# Side-chain changes in a minibinder against Hsp20.1

The starting design was a 68-residue minibinder that sat against a β-sheet edge of Hsp20.1, a plant small heat shock protein.

Target sequence: MALIPQLLESIFQPLSLNDSSTSKFVNPRVDWKENEDAHVFKVDLPGLNKEEIKVEIEEGKVLQISGEIKGVDLNKEDQKKENETWRRVERPRGKFCRRFWLPENAKIDEVKASMENGVLTLTIPKQEIKKPEVKTIEIN

Starting design: SPPEYEVEELPDGGARVRFTDARYAARKDHRIKYVDYTFDANGRLVETARFETNKKGYESELIFTLDQ

Predicted starting complex, target first:
């Protein structure tokens, strides 16, 4: 019960974090284009290499892109480093996970991924959607 | 009128607050269905999640977990 009033007071802060804040949250920007042949995703992940990013297809055709933005953890820095002083730490740190529910026409077995200049490109070919069989039930 | 939200208490003593009000939609081509804010037992924000759809029914989710 003591937590509820504190949570209610802090909820107002999300409305103030919208457009102008230097958000502590990382929101990887994504463009998704569909043409006749494929779905193409371009994801901005500056400063990450491909070993720091996971691209997975979950059951139900869910494309998941995840990774970790590393930064300085001042709470865990070696306090005995006398020849160094942190003057400013502004880079965000945390884990992100972006999910996209793919349409039925995506060939999830044929996803191609590449990364260049901090941009992840995913290309997923399209397939024809098979129509379900229709059975007519006779009413007697 | 004020935004509608729900509170879910978590097993470890934290809470998840969900805003479902469409007035928080940020883009004309996307609709935000909900925004979640997750707090630990000490009331610190530890995670945000946003769930979106567009008019063609494509859905997406963004989760960011703060490293505390």
């Amino acid at each position: 019960m003591a937590l509820i009033p504190q949570l209610l007071e802090s909820i107002f802060q999300p409305l103030s974090l919208n457009d102008s804040s230097t958000s502590k949250f990382v929101n990887p920007r994504v463009d998704w284009k569909e043409n006749e042949d494929a779905h193409v995703f371009k994801v901005d992940l500056p400063g990450l290499n491909k070993e720091e990013i996971k691209v997975e297809i979950e059951e139900g055709k869910v494309l998941q892109i995840s990774g970790e933005i590393k930064g300085v953890d001042l709470n865990k820095e070696d306090q005995k480093k006398e020849n160094e002083t942190w003057r400013r730490v502004e880079r965000p740190r945390g884990k992100f996970c972006r999910r996209f529910w793919l349409p039925e026409n995506a060939k999830i077995d044929e996803v191609k991924a590449s990364m260049e200049n901090g941009v992840l490109t995913l290309t997923i070919p399209k397939q024809e959607i098979k129509k379900p069989e229709v059975k007519t039930i006779e009413i007697n | 009128s004020p935004p509608e939200y729900e509170v879910e208490e978590l097993p470890d003593g934290g809470a998840r607050v969900r805003f479902t009000d469409a007035r928080y939609a940020a883009r004309k081509d996307h609709r935000i269905k909900y925004v979640d804010y997750t707090f630990d037992a000490n009331g610190r924000l530890v995670e945000t999640a946003r769930f979106e759809t567009n008019k063609k029914g494509y859905e997406s989710e963004l989760i960011f977990t703060l490293d505390q």

The binder's fifth strand extended the target's sheet, with Glu59, Glu61, Ile63 and Thr65 forming backbone hydrogen bonds to target Trp101, Arg99, Cys97 and Lys95, respectively. Binder Tyr58 and Phe64 added aromatic packing, while Tyr5 and Phe39 met the target's N-terminal helix.

All structures and binding changes were computed, and none was measured in the laboratory. Each design was built on the running best, initially the starting design.

## Glutamate in place of Tyr5, arginine in place of Phe39, phenylalanine in place of Leu45

Tyr5, Phe39 and the loop residue Leu45 rested on target Leu8, Leu7 and Phe25, respectively. In this variant, the binder's predicted hold was essentially unchanged, and the changes were not kept. Both charged residues lost contact, while Phe45 reached target Leu15 in a shifted pose. New packing of binder Ile32 and Val35 against target Phe25 may have offset the losses.

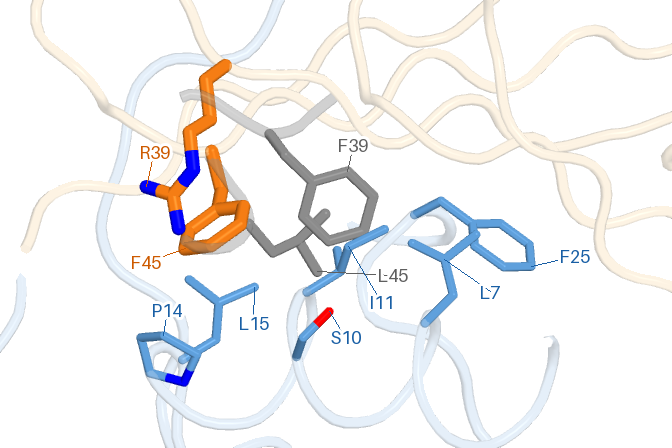
Leu45 to phenylalanine and Phe39 to arginine near target Leu7, Leu15 and Phe25, with old side chains gray, new ones orange and target residues blue. Only one of the repeated predictions is pictured each time, with dashes for its possible hydrogen bonds; the text follows the consensus of the predictions, so the two can differ.

## Glutamine in place of Tyr58 and Leu66, glutamate in place of Phe64

Along the fifth strand, Tyr58 touched target Trp32 and Pro103, Phe64 lay among target Phe25, Val26 and Phe96, and Leu66 met target Lys24 and Phe25. After these changes, the binder was predicted to hold on far more loosely than the running best. No reliable pose emerged, probably because polar side chains suited these largely hydrophobic patches poorly.

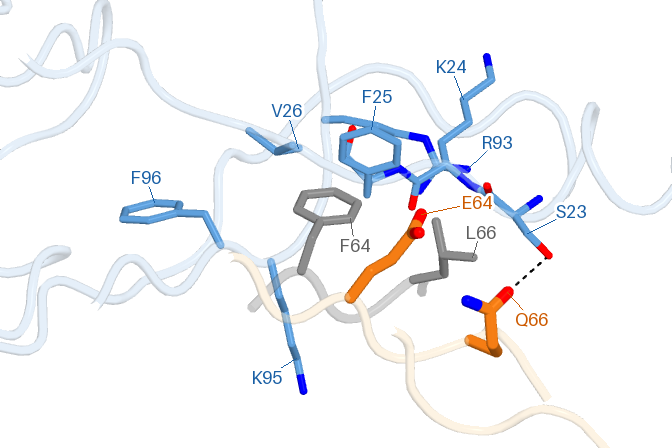
Phe64 to glutamate and Leu66 to glutamine near target Lys24, Phe25 and Phe96.

## Proline in place of Glu59, glutamate in place of Ser60

Glu59 paired with target Trp101, and Ser60 lay against target Phe100. These changes were predicted to help binding, and the design became the running best. Both positions kept their contacts, and binder Glu61 and Phe64 gained packing against target Arg99 and Arg98. Proline may have stiffened the strand favorably, although its effect was not isolated.

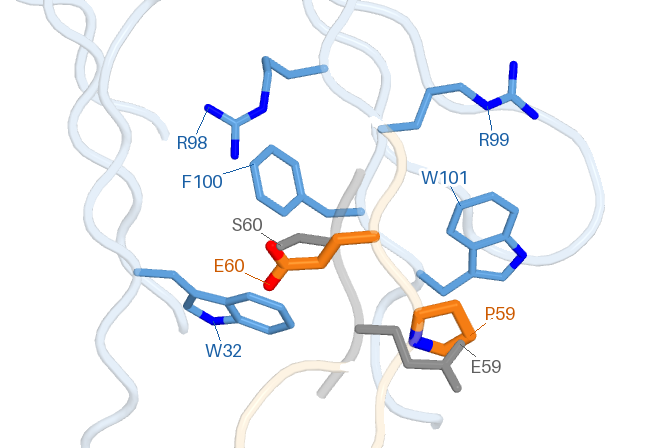
Glu59 to proline and Ser60 to glutamate near target Phe100 and Trp101.

## Lysine in place of Gly14 and Glu61, phenylalanine in place of Tyr37

Gly14 had no steady contact, third-strand Tyr37 touched target Ile11, and Glu61 formed a salt bridge with target Arg99. In this variant, the predicted hold was weaker. The pose shifted and Phe37 added target Leu15 and Phe25 to its partners. Lys61 kept the backbone pairing but lost the salt bridge, a plausible cause of the decline.

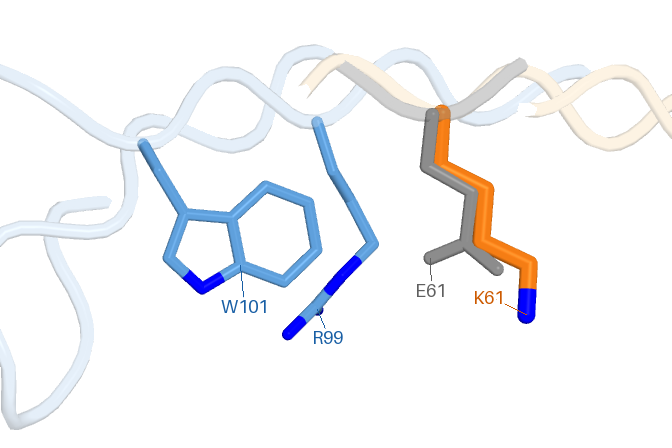
Glu61 to lysine near target Arg99 and Trp101.

## Histidine in place of Tyr24 and Phe64, leucine in place of Arg44

Helical Tyr24 and loop Arg44 only grazed the target, whereas Phe64 nestled among target Phe25, Val26, Asn27, Phe96 and Arg98. After these changes, the modelled binder held on more loosely than the running best. His24 and Leu44 made no steady contact, and His64 engaged only target Cys97. The smaller, more polar ring probably filled the site less well.

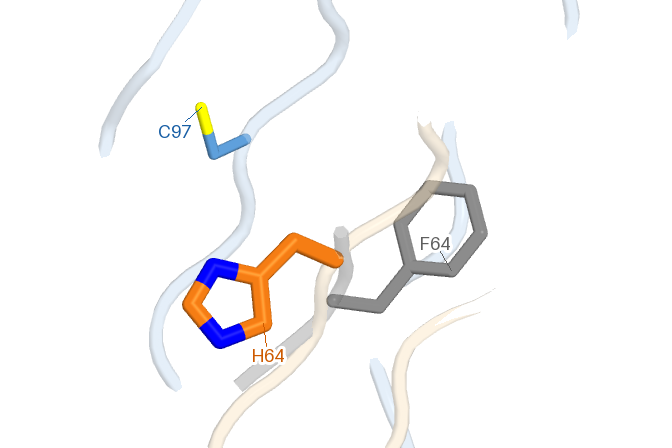
Phe64 to histidine near target Cys97, with the old binder overlaid on the new pose.

## Leucine in place of Arg27, tyrosine in place of Thr65

Arg27, in the binder's helix, had no steady contact, and Thr65 paired with the backbone of target Lys95. The changes were predicted to hinder binding. Tyr65 lay across target Lys95, Phe96 and Cys97 without that hydrogen bond, and the pose shifted. Added packing apparently did not make up for lost strand pairing.

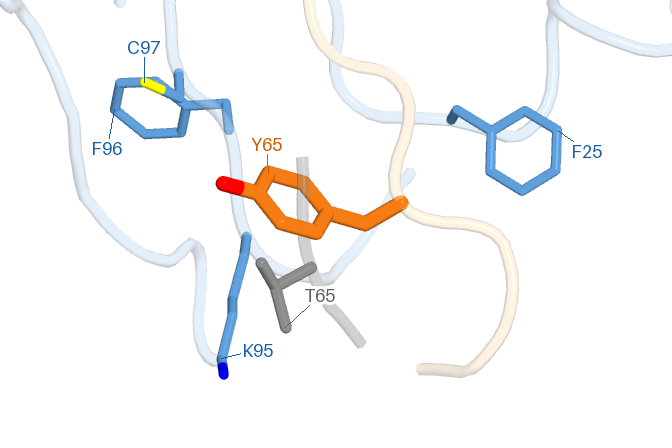
Thr65 to tyrosine near target Lys95, Phe96 and Cys97.

## Isoleucine in place of Phe19, arginine in place of Glu61, valine in place of Leu62

Second-strand Phe19 touched target Leu8 and Phe12, Glu61 bridged to target Arg99, and Leu62 met target Arg98. In this variant, the predicted hold was far weaker. The binder could not be placed reliably. Repulsion between Arg61 and target Arg99 would fit the earlier lysine result, though the two smaller hydrophobic residues may also have contributed.

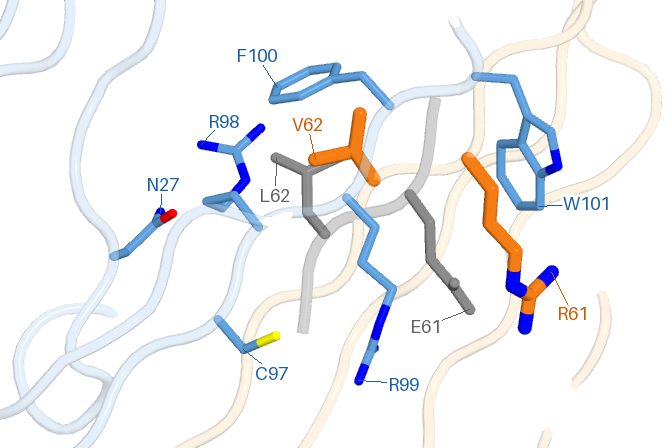
Glu61 to arginine and Leu62 to valine near target Arg98 and Arg99.

## Alanine in place of Arg27 and Glu60

Arg27 lacked a steady partner, while Glu60 rested on target Phe100. After these changes, the binder was expected to hold on far more loosely than the running best. No dependable pose was obtained, so contacts could not explain the drop or assign it to either alanine.

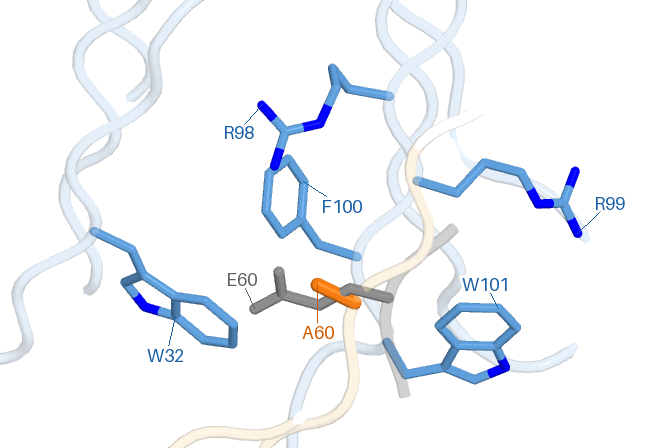
Glu60 to alanine near target Trp32, Arg98 and Phe100.

## Alanine in place of Val46, aspartate in place of Asn54, tryptophan in place of Phe64

Fourth-strand Val46 and Asn54 brushed target Phe25 and Trp32, and Phe64 occupied the site around target Val26 and Phe96. The changes hindered predicted binding. Trp64 met target Lys24, Phe25 and Arg93 instead, suggesting that the larger ring did not fit where phenylalanine had.

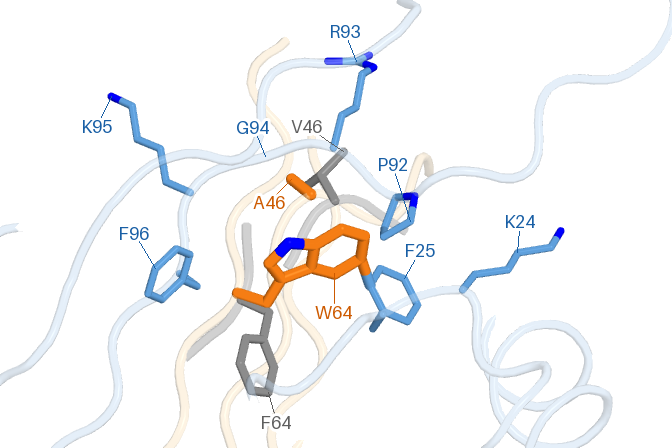
Phe64 to tryptophan and Val46 to alanine near target Phe25, Arg93 and Phe96.

## Isoleucine in place of Val7, serine in place of Glu60 and Leu62

First-strand Val7 touched target Ile4, while Glu60 and Leu62 lay against target Phe100 and Arg98. In this variant, the predicted hold was stronger, and it became the running best. The pose shifted, Ile7 lost contact, and the restored Ser60 stayed on target Phe100. Ser62 touched target Asn27 and hydrogen-bonded to target Arg98, so a small hydroxyl side chain may have suited this polar spot better than leucine.

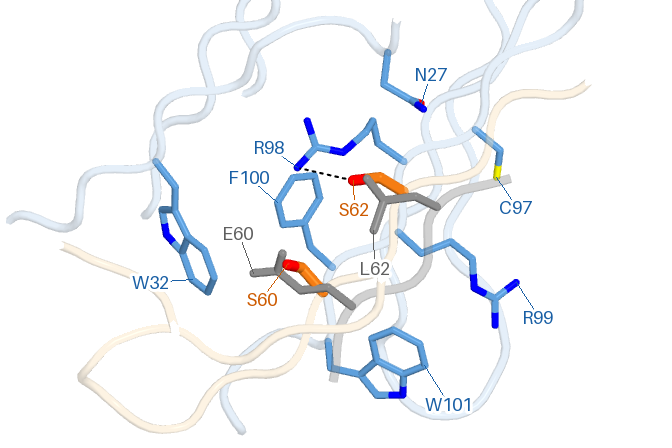
Glu60 and Leu62 to serine near target Asn27, Arg98 and Phe100.

## Tryptophan in place of Val46, Glu47 and Ile63

Val46 and Glu47 grazed target Phe25, and the Ile63 backbone bonded to target Asn27 and Cys97. After these changes, the modelled binder held on far more loosely than the running best. Trp46 and Trp47 remained marginal. Trp63 still paired with target Cys97, but both it and Ser62 lost target Asn27, perhaps because the added bulk disturbed the strand's fit.

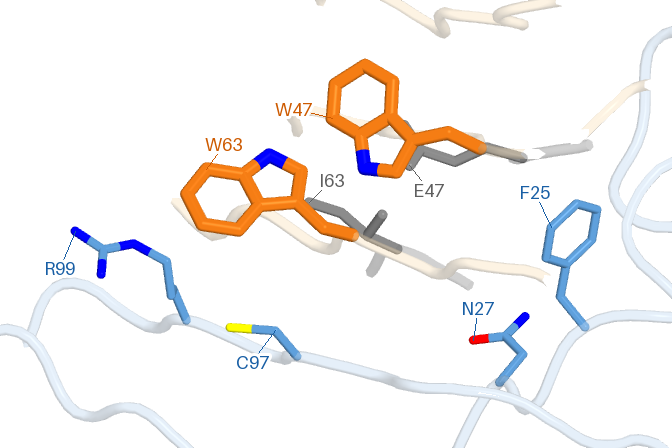
Ile63 and Glu47 to tryptophan near target Phe25, Asn27 and Cys97.

## Leucine in place of Val46, tryptophan in place of Asn54, lysine in place of Asp67

Val46 and Asn54 were peripheral. Asp67, in the binder's tail, formed salt bridges with target Arg93 and Lys95, despite lying near target Glu68. The changes were predicted to hinder binding. Trp54 gained packing against target Val30, Trp32 and Phe100, but Lys67 scarcely reached target Arg93. Losing the tail's salt bridges and backbone hydrogen bond probably outweighed that gain.

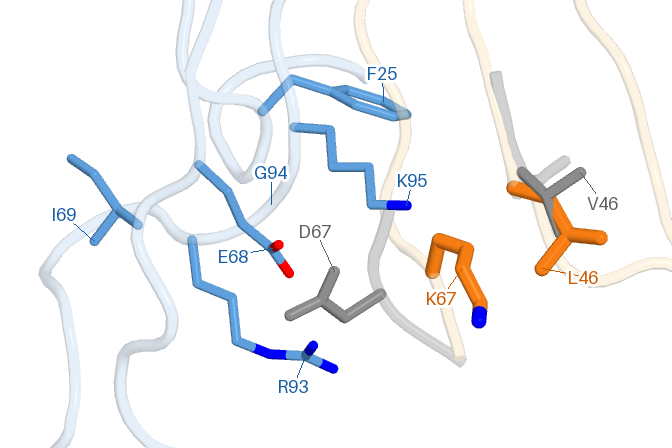
Asp67 to lysine and Val46 to leucine near target Phe25, Arg93 and Lys95.

## Threonine in place of Asn42, phenylalanine in place of Val46, glutamate in place of Thr65

Asn42 and Val46 brushed target Leu3 and Phe25, and Thr65 paired with target Lys95. In this variant, the computed hold was about the same, and the running best stood. Thr42 and Phe46 contributed little contact. Glu65 kept the backbone bond, which seemed to matter more than the side chain there.

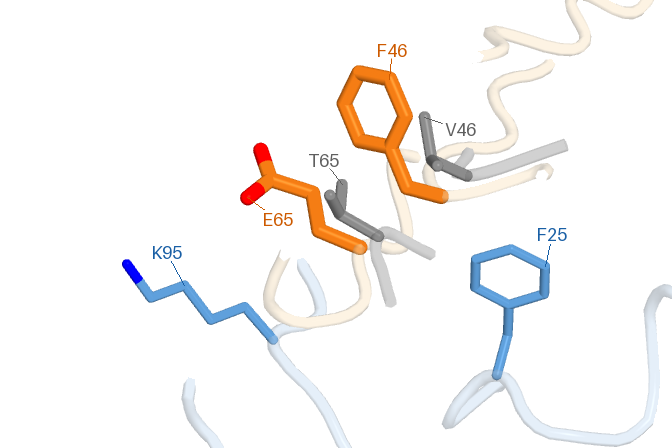
Thr65 to glutamate and Val46 to phenylalanine near target Lys95 and Phe25.

## Phenylalanine in place of Tyr58 and Leu66, asparagine in place of Phe64

Tyr58 rested on target Trp32 and Pro103, Phe64 spanned target residues 25–27 and 93–96, and Leu66 met target Lys24 and Phe25. After these changes, the binder was predicted to hold on more loosely than the running best. The pose shifted, Phe58 lost contact, and Phe66 kept only target Phe25. Asn64 hydrogen-bonded to the backbone of target Val26 and Lys95, probably a poor exchange for broad aromatic packing.

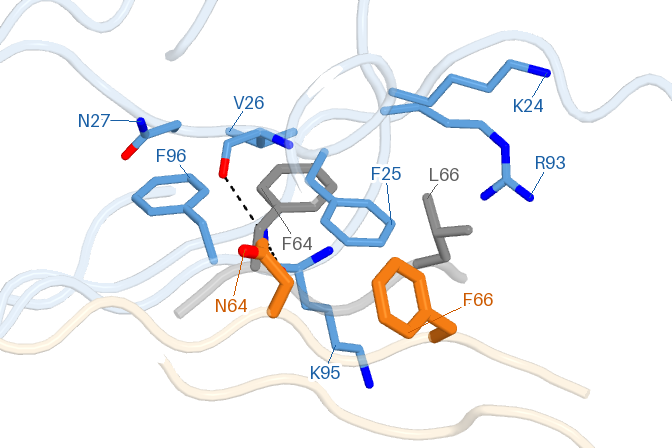
Phe64 to asparagine and Leu66 to phenylalanine near target Phe25, Val26 and Lys95.

## Phenylalanine in place of Arg23, valine in place of Ala49, tyrosine in place of Leu66

Helical Arg23 and fourth-strand Ala49 had no steady contact, while Leu66 lay on target Lys24 and Phe25. The changes helped predicted binding and were carried forward. Phe23 and Val49 stayed off the interface, and Tyr66 only skimmed it. In the shifted pose, binder Arg50 and Ser62 reached target Phe25, and Phe64 reached target Pro92. The changed residues' own contacts did not explain the gain, which may have been indirect.

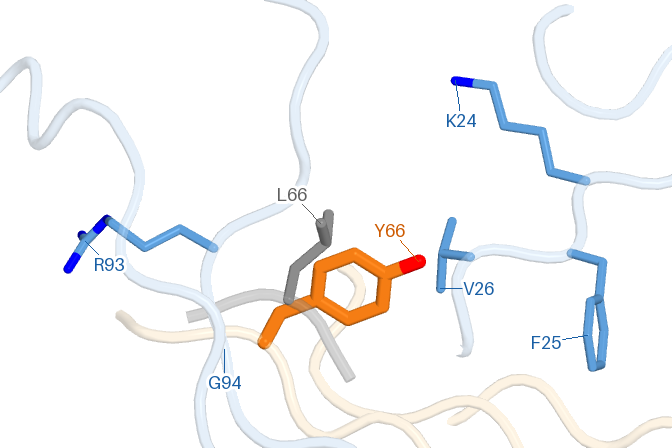
Leu66 to tyrosine near target Phe25, Val26 and Arg93.

## Tyrosine in place of Val17, tryptophan in place of Tyr37, glutamine in place of Thr65

Val17 and Tyr37 met the target's helix at Ile11 and Leu15, and Thr65 paired with target Lys95. After these changes, the modelled binder held on about as tightly as the running best, which was retained. Tyr17 and Trp37 moved to target Leu8 and Ile11, apparently an even trade, and Gln65 preserved the pairing.

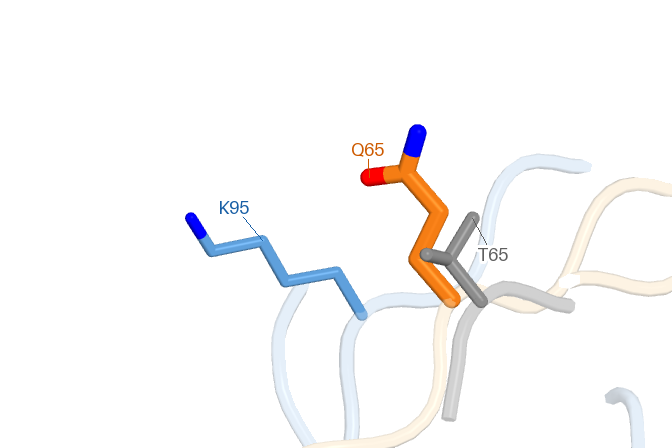
Thr65 to glutamine near target Lys95.

## Valine in place of Glu9, leucine in place of Phe39, methionine in place of Gly43

Glu9 grazed target Ile4, Phe39 covered target Leu7 and Ile11, and loop Gly43 had no steady partner. The changes were predicted to be binding-neutral and were not kept. Val9 lost contact, and Leu39 and Met43 only brushed target Ile11. New packing of binder Val17 and Tyr37 against target Phe12 may have compensated.

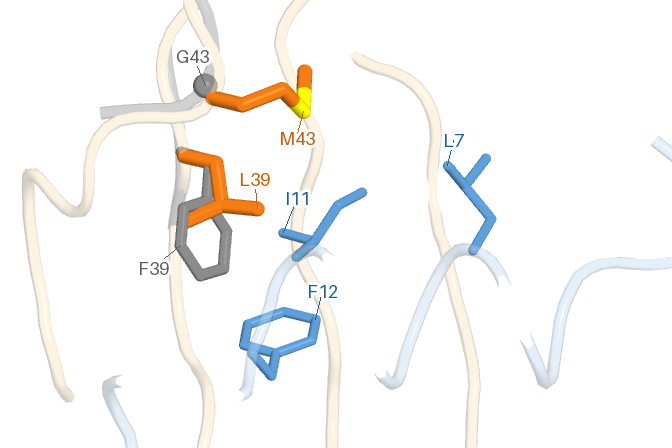
Phe39 to leucine and Gly43 to methionine near target Leu7, Ile11 and Phe12.

## The final design and the target's preferences

The best design overall carried Ile7, Phe23, Val49, Pro59, Ser62 and Tyr66. Its interface was modelled with confidence, and its predicted binding was far better than that of the starting design.

Final design: SPPEYEIEELPDGGARVRFTDAFYAARKDHRIKYVDYTFDANGRLVETVRFETNKKGYPSESIFTYDQ

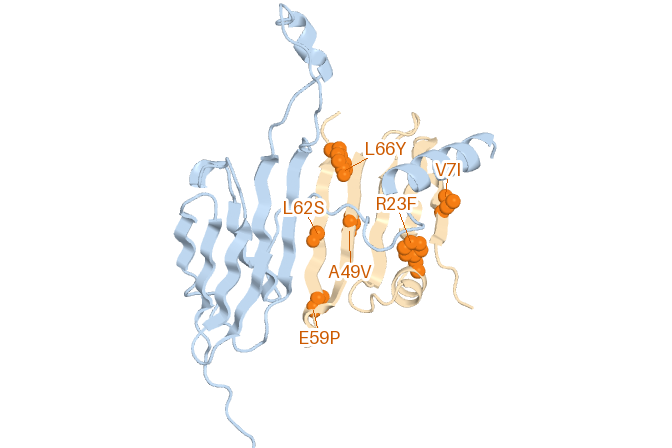
The final complex, with the target pale blue, the binder pale orange and side chains that differ from the start as orange spheres.

The predictions favored a binder strand paired with target Lys95 through Trp101, with Tyr58 against target Trp32 and Pro103 and Phe64 between target Val26 and Phe96. They favored acidic residues at binder positions 61 and 67, facing target Arg99 and Arg93. Proline at binder position 59 and serine at 62 accompanied gains, and position 60 accepted serine or glutamate. Hydrophobic residues at binder positions 17, 19, 37 and 39 covered the target's helix, where several packing arrangements fared similarly.

The predictions disfavored polar or larger replacements for binder Phe64, positive charge at 61 or 67, and bulky aromatics at 63 or 65, although 65 tolerated glutamate and glutamine. Because every design combined changes, these preferences remained inferences.